# Designing a minibinder against an HPt domain

The target is an HPt (histidine phosphotransfer) domain-containing protein from a Chitinophagaceae bacterium. Its site is mostly helical and mixes nonpolar, polar and charged side chains.

Target sequence, possibly one domain of the protein: MSYNFNPRIDRDFIISMYEEDYPYIAEVFSTTYNQLEPELQLLKQTYFKNDLEATRRLVHKLKPAYGFVGLKEIEALCQDFENRCQTATTTSDLSASFHALMPALEEGCDIIKQEIEKLTAYKP

Starting binder, 87 residues: MSEKDKEVLELALEALREALEKAKKEGDEESVKKAEEIIKKLPKAFEAGLGTVPGLAKLVARYVAKRPDLSVEKIIEQFENVAKFFN

Co-folded model of the target and the binder:
């Protein structure tokens, strides 16, 4: 009852999946964070090497990771970027979308990291 | 697929097979069908996914092992969500 998730996290989803097992939720978030952070670096490198298909595939795989921790808005941005990839011919066609997406992905990682700290400190 | 990932996959499949056997004993045909489908899909998710899939699968398998009170349906739901996110 007294634990409050960051409002951008879908609390109902988290509780439906993991109940109120906050130590376990902390492990889920930690596992996700540790896997996401290096993949964001790879995404940047891949985009700036002008590899459109590899960029699309990385965003496709990052999308459910954000969904798994209840960051639905960021998951939706990933889906939108993937959709735009289908009509793009080069990465330059995606410049505005990518430069909006990348900060959102990084902010999502920061939200997860801060939530891990809150979860670890929580004493019910 | 790395040797560490193979070990995690085997751990997760073992947990799923135990849930499958419980579902069969309970006559829960829906859970049997779901468990069998996940057992088929999970190795493919390990091959196709980011490193997140093995990490989450390991976590779910450990969680299930610590929670003998979980229903068969709940165990299956945990693994279904891991597999669903990666095609």
């Amino acid at each position: 009852m007294s634990y409050n998730f960051n409002p951008r996290i879908d609390r109902d989803f988290i509780i439906s999946m993991y109940e109120e097992d906050y130590p376990y939720i902390a492990e889920v978030f930690s596992t996700t964070y540790n896997q996401l952070e290096p993949e964001l670096q790879l995404l940047k490198q891949t985009y700036f090497k002008n590899d459109l298909e590899a960029t699309r595939r990385l965003v496709h795989k990052l999308k459910p990771a954000y969904g798994f921790v209840g960051l639905k808005e960021i998951e939706a941005l990933c889906q939108d970027f993937e959709n735009r990839c289908q009509t793009a011919t080069t990465t330059s066609d995606l410049s505005a979308s990518f430069h909006a997406l990348m900060p959102a992905l990084e902010e999502g990682c920061d939200i997860i990291k801060q939530e891990i700290e809150k979860l670890t400190a929580y004493k019910p | 697929m790395s040797e560490k990932d193979k070990e995690v996959l085997e751990l997760a499949l073992e947990a799923l097979r135990e849930a499958l056997e419980k579902a069969k004993k309970e006559g829960d045909e829906e859970s049997v069908k779901k468990a069998e489908e996940i057992i088929k899909k999970l190795p493919k998710a390990f091959e196709a996914g980011l490193g997140t899939v093995p990490g989450l699968a390991k976590l779910v398998a450990r969680y299930v092992a610590k929670r003998p009170d979980l229903s068969v349906e709940k165990i299956i739901e945990q693994f279904e969500n891991v597999a669903k996110f990666f095609n």

All structures and binding outcomes here are computed predictions, and none comes from an experiment. Each variant is made from the best design so far and compared with it.

## Helices 3 and 4 and the loop after helix 2

Q: Do Y63F and K74Y make the binder–target association less stable?

A: Yes, it is predicted to become far less stable. In the starting binder, Tyr63 on helix 3 rests against target Tyr24, and Lys74 on helix 4 hydrogen-bonds to the backbone of target Ser16. The variant cannot be placed reliably on the target. Losing a hydroxyl and a positive charge near acidic target residues may matter, but the effects cannot be separated.

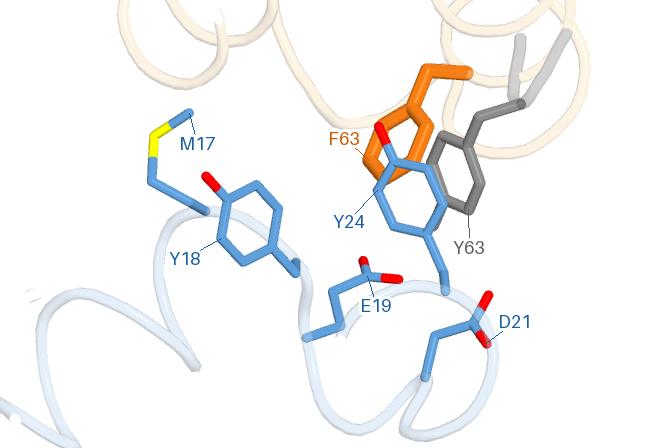
Y63F is overlaid on the earlier pose, with the old side chain gray, the new one orange, and target Met17, Tyr18, Glu19, Asp21 and Tyr24 blue. Here and below, any dashes link polar atoms that lie close in one sampled model; the text follows the consensus of the predictions, so the two can differ.

Q: Are A48D and N87D worth making in the binder?

A: Not for binding, which is expected to stay about the same. Binder Ala48, on helix 2, makes a backbone hydrogen bond to target Lys61, whereas aspartate only grazes that lysine. At the binder's tail, Asn87 brushes target His60 and aspartate finds no lasting partner. Neither new charge forms a salt bridge, and neither is kept.

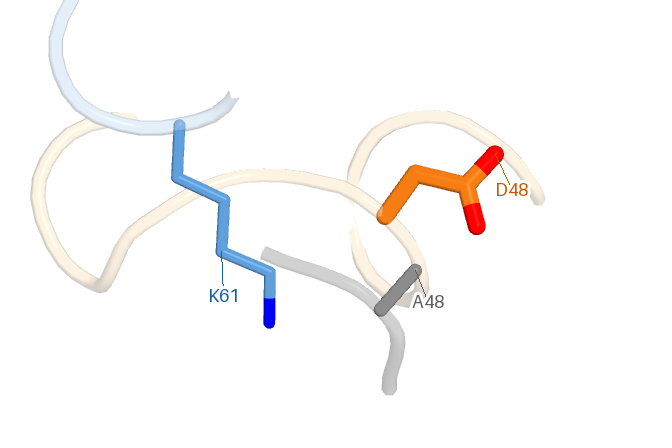
A48D is shown with target Lys61.

Q: How is binding affected by G49S and L50Q?

A: Negatively, in the prediction. In the binder's loop, Leu50 lies against target Glu39, Lys61 and Leu62, while Gly49 skims target Lys61. Neither replacement holds a contact, and binder Asn81 also leaves target Met17. The loop may need leucine's nonpolar bulk, glycine's flexibility, or both.

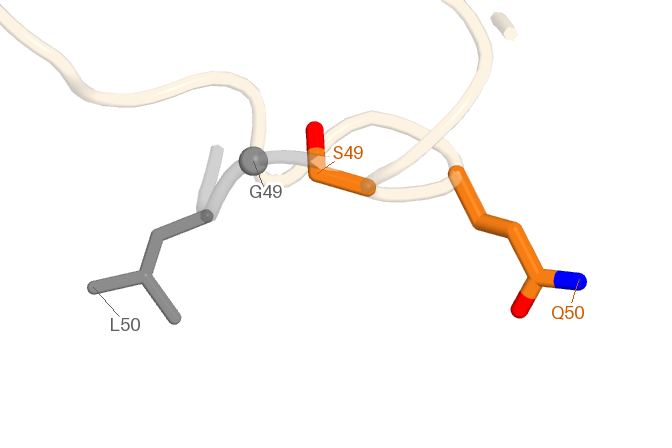
L50Q and G49S are shown with the old binder overlaid on the new pose and no target residue near enough to draw.

Q: If you tried G55K and K66I, what outcome for binding would you anticipate?

A: A steep decline is predicted. On binder helix 3, Gly55 lightly touches target Thr31, and Lys66 has no regular partner. No dependable bound arrangement emerges for the variant. A long lysine might crowd the target where glycine fits, though the change at 66 could also contribute.

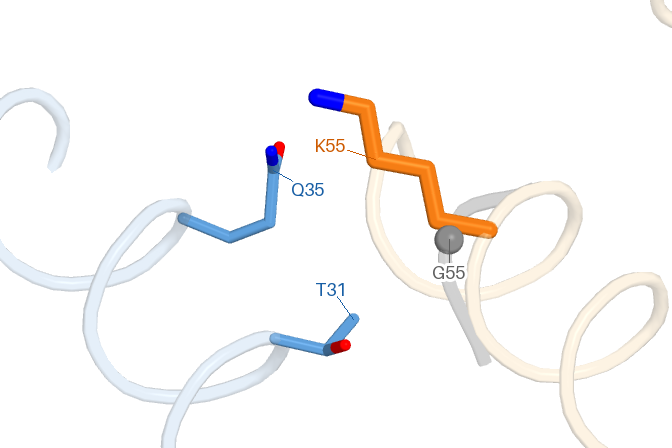
G55K is shown with target Thr31 and Gln35.

Q: Do L59M and K66F make the association less stable?

A: Yes, much less stable by prediction. Binder Leu59 nestles among target Tyr24, Glu27 and Val28, while binder Lys66 makes no sustained contact. The variant's placement is too uncertain for contacts to explain the result. Like the previous variant, it trades Lys66 for a hydrophobic residue, so that charge may matter indirectly. The starting binder remains the best design so far.

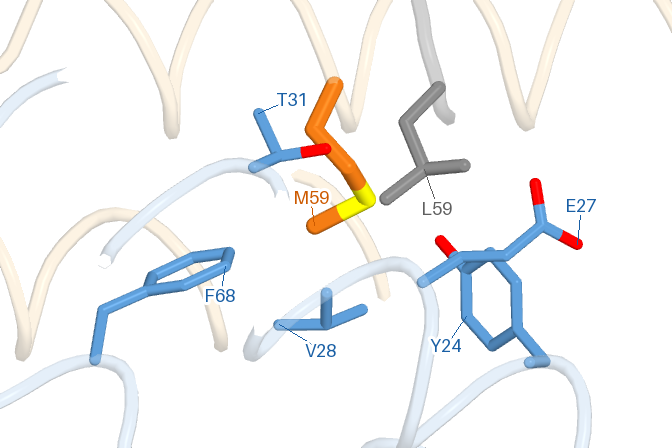
L59M is overlaid on the earlier pose beside target Tyr24, Glu27, Val28, Thr31 and Phe68.

## The middle of helix 3 and the target's acidic patch

Q: Would V8T and L56Q be worthwhile?

A: Probably, yes: a gain in binding is predicted. Binder Leu56 sits against target Val28, Thr31 and Phe68. Glutamine keeps the Phe68 contact and hydrogen-bonds to target Thr32 and the Val28 backbone, so its amide appears to suit this partly polar surface. Binder Thr52 also reaches target Phe68, while binder Leu50 leaves target Lys61. Position 8, on binder helix 1, stays off the interface, although an indirect effect is possible. Both changes carry forward.

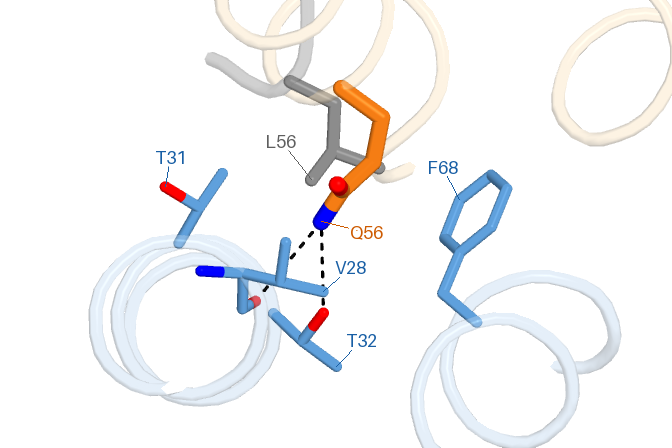
L56Q is shown with target Val28, Thr31, Thr32 and Phe68.

Q: What do R62A and K74N do to binding?

A: They are predicted to weaken it greatly. Binder Arg62 forms a salt bridge with target Glu27, and binder Lys74 bonds to the backbone of target Ser16. Alanine cannot make that bridge, and asparagine may be too short for that bond. Either loss could explain why no trustworthy complex emerges.

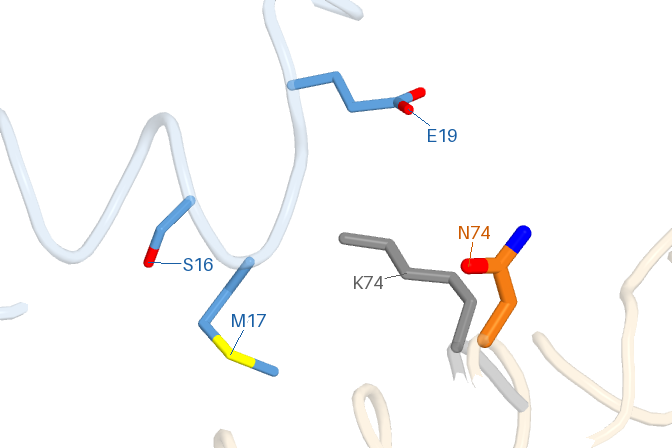
K74N is overlaid on the earlier pose beside target Ser16, Met17 and Glu19.

Q: What would you anticipate from Y63R and Q78M?

A: An improvement in predicted binding. Binder Tyr63 at this stage hydrogen-bonds to target Glu19 and leans on target Tyr24. Arginine forms salt bridges with target Glu19 and Asp21, lies against target Tyr18 and Tyr24, and bonds to the Tyr18 backbone. A long, positive side chain plausibly suits this acidic, aromatic patch.

Binder Met78 only brushes target Met17, giving up glutamine's hydrogen bond to that residue's backbone, which binder Lys74 now engages. Binder Val60 gains a backbone hydrogen bond to target Tyr24, and binder Asn81 meets target Phe68. Both changes carry forward, with their separate contributions unknown.

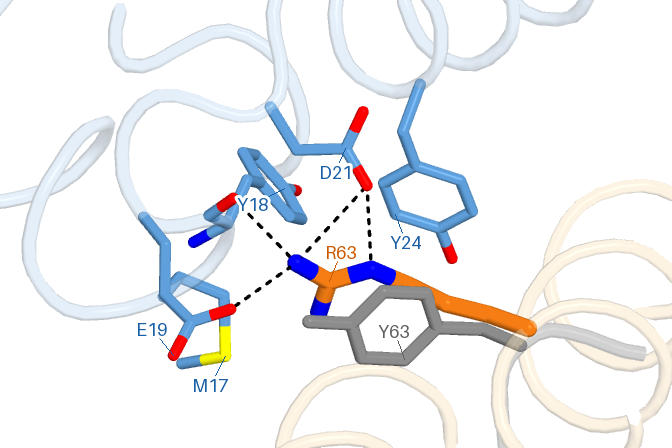
Y63R is shown with target Met17, Tyr18, Glu19, Asp21 and Tyr24.

Q: Is the association less stable with Q56I and R62K?

A: Yes, its modelled stability falls. Binder Ile56 contacts target Val28, Thr31 and Phe68 but cannot reproduce glutamine's hydrogen bonds, a plausible cost. Binder Arg62 only grazes target Glu27 here, and lysine holds no contact. The interactions just gained by binder Val60, Lys74 and Asn81 also disappear.

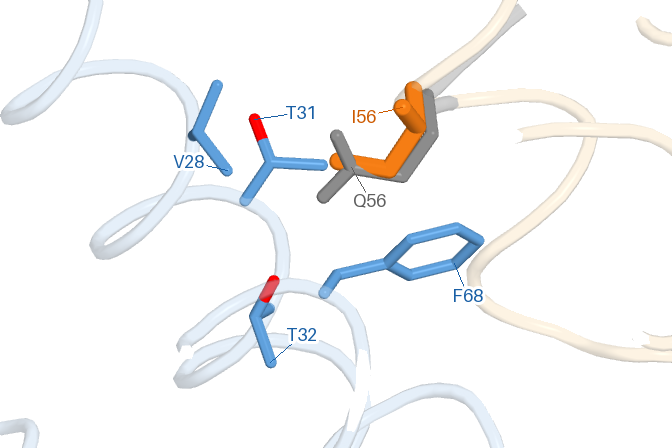
Q56I is shown with target Val28, Thr31, Thr32 and Phe68.

## Around target Phe68 and Thr31

Q: Is it worth introducing G51Q and N81W?

A: Probably not, as binding is predicted to fall sharply. Binder Asn81 contacts target Met17 and Phe68, whereas tryptophan lies on target Gly67 and Phe68. Binder Gly51 skims target Gln35 and Lys61, and glutamine skims only Gln35. Binder Leu59 gains contact with target Thr31, but binder Val60 loses its hydrogen bond. The added bulk may shift how the binder sits, though these contacts hardly explain so large a drop.

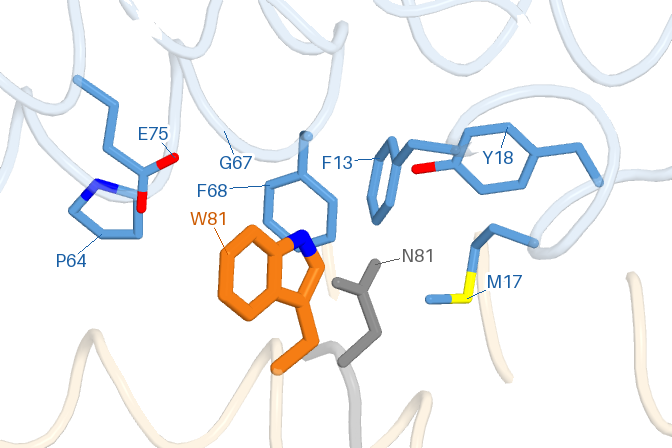
N81W is shown with target Phe13, Met17, Tyr18, Pro64, Gly67, Phe68 and Glu75.

Q: How does binding respond to G55A and L59M?

A: Negatively, as computed. Binder Ala55, like glycine, scarcely reaches target Thr31. Binder Met59 keeps leucine's partners and adds target Thr31. Binder Leu50 picks up target Glu39 and Leu62, and binder Asn81 trades target Phe68 for Phe13. However, the hydrogen bonds from binder Gln56 to target Val28 and from binder Val60 to target Tyr24 are lost, and the extra packing may not make up for them.

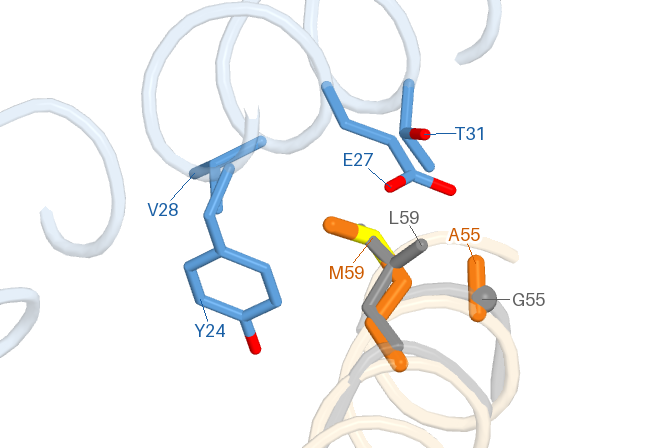
L59M and G55A are shown with target Tyr24, Glu27, Val28 and Thr31.

Q: If you tried Q56Y and V82F, what would you expect?

A: A decline in predicted binding. Binder Tyr56 bonds to target Thr32 and presses on target Thr31 and Phe68, but lacks glutamine's bond to the target's Val28 backbone. Binder Phe82, like valine, has only marginal contact with Phe68. Binder Thr52 leaves Phe68 and binder Val60 loses its hydrogen bond, suggesting that one or both rings disturb the fit.

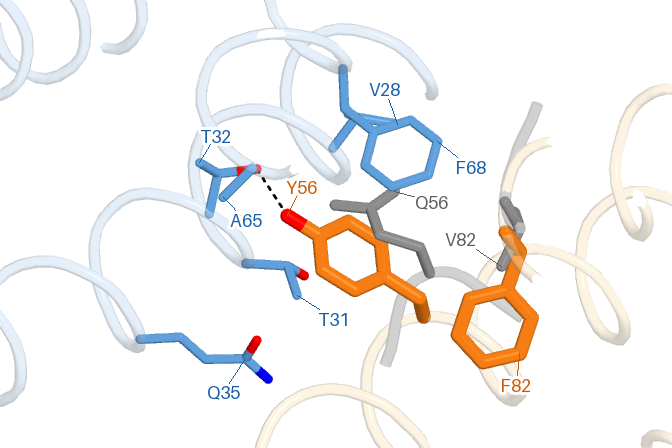
Q56Y and V82F are shown with target Val28, Thr31, Thr32, Gln35, Ala65 and Phe68.

Q: Do F85Y and F86E make the association less stable?

A: No, it is predicted to become more stable. Binder Phe85, on helix 4, rests against target Pro64 and Glu75. Tyrosine contacts target Pro64 and Phe68 and hydrogen-bonds to Glu75, so its hydroxyl seems to offer that carboxylate a partner while the ring still packs. Binder Arg67 gains a salt bridge with target Asp21, and binder Asn81 leaves Phe68. Binder position 86 has no steady partner in either form, but replacing a hydrophobic residue there could help indirectly. Both changes carry forward.

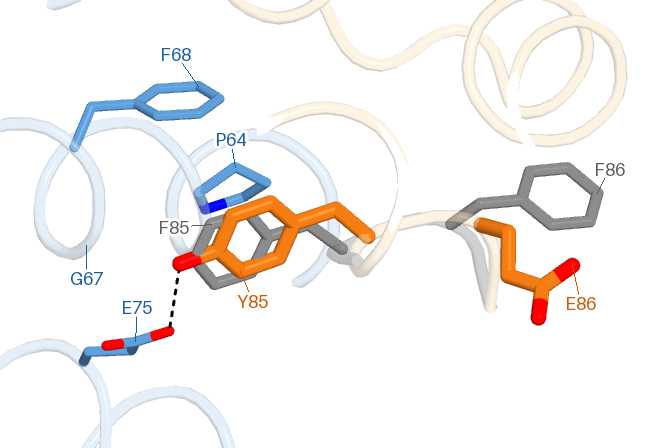
F85Y and F86E are shown with target Pro64, Gly67, Phe68 and Glu75.

## Along the target from Glu27 to Gln35

Q: Are R62K and V82T worth making?

A: Probably not, since weaker binding is predicted. Binder Lys62 keeps the salt bridge that arginine makes with target Glu27 in the best design so far. Binder Thr82 meets target Phe68 more fully than valine does, and binder Val53 gains contact with target Pro64. The contacts do not explain the decline.

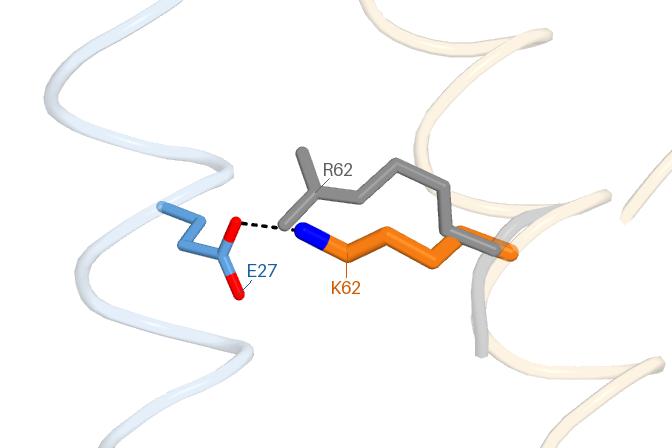
R62K is shown with target Glu27.

Q: How is binding affected by L50I and G51A?

A: It isn't, really, according to the prediction. Binder Leu50 now lies against target His60, Lys61 and Pro64, and isoleucine retains Lys61 and Pro64. Binder Ala51 settles against target Gln35, which glycine only brushes. The loss and gain may offset each other, and neither change is kept.

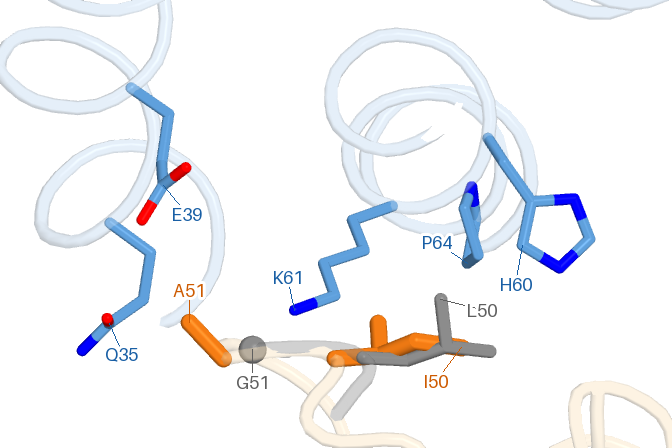
L50I and G51A are shown with target Gln35, Glu39, His60, Lys61 and Pro64.

Q: What outcome would you anticipate from G51P and G55A?

A: Essentially no difference in predicted binding. Binder Pro51 makes fuller contact with target Gln35 than glycine does, while binder Ala55 just skims target Thr31 and Gln35. Binder Arg67 loses its bridge to target Asp21. Compact side chains seem tolerated in place of both glycines, but the changes are not carried forward.

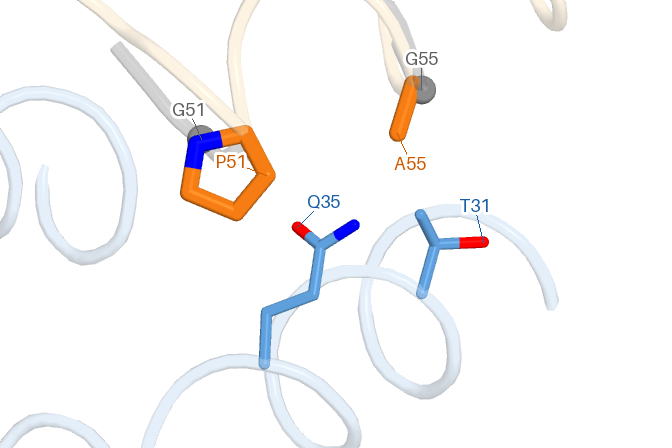
G51P and G55A are shown with target Thr31 and Gln35.

## The whole interface

The best design overall carries V8T, L56Q, Y63R, Q78M, F85Y and F86E. It is predicted to bind far better than the starting binder, and its interface is modelled with confidence.

Final sequence: MSEKDKETLELALEALREALEKAKKEGDEESVKKAEEIIKKLPKAFEAGLGTVPGQAKLVARRVAKRPDLSVEKIIEMFENVAKYEN

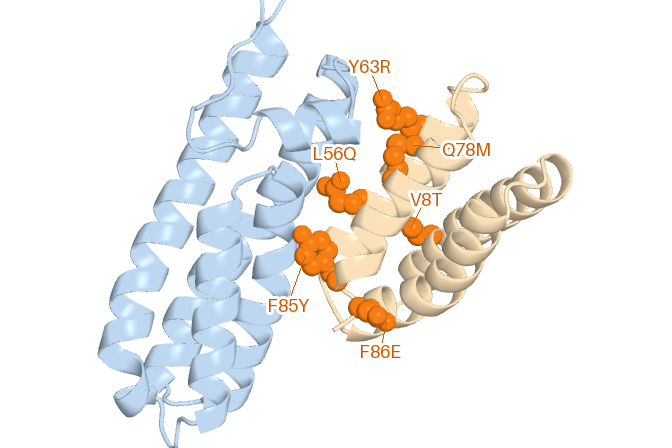
The final complex is shown with the target pale blue, the binder pale orange, and side chains that differ from the start as orange spheres.

The predictions favor side chains that both pack and make polar bonds, although every change comes paired with another, so preferences at single positions are inferences. On the binder, that means glutamine at 56 for target Val28, Thr32 and Phe68, and tyrosine at 85 for target Pro64, Phe68 and Glu75. They also favor long, positive side chains: binder Arg63 and Arg67 for target Glu19 and Asp21, binder Arg62 for target Glu27, and binder Lys74 for the target backbone at Ser16 and Met17. Binder Leu50 and Leu59 supply nonpolar packing, with isoleucine tolerated at 50, and binder Thr52 and Asn81 add compact contacts.

The predictions argue against variants that replace binder Arg62 or Lys74, make position 66 hydrophobic, or put glutamine at 50, isoleucine or tyrosine at 56, or methionine at 59. They likewise favor keeping valine at 82 and avoiding long or bulky side chains at 51, 55 and 81.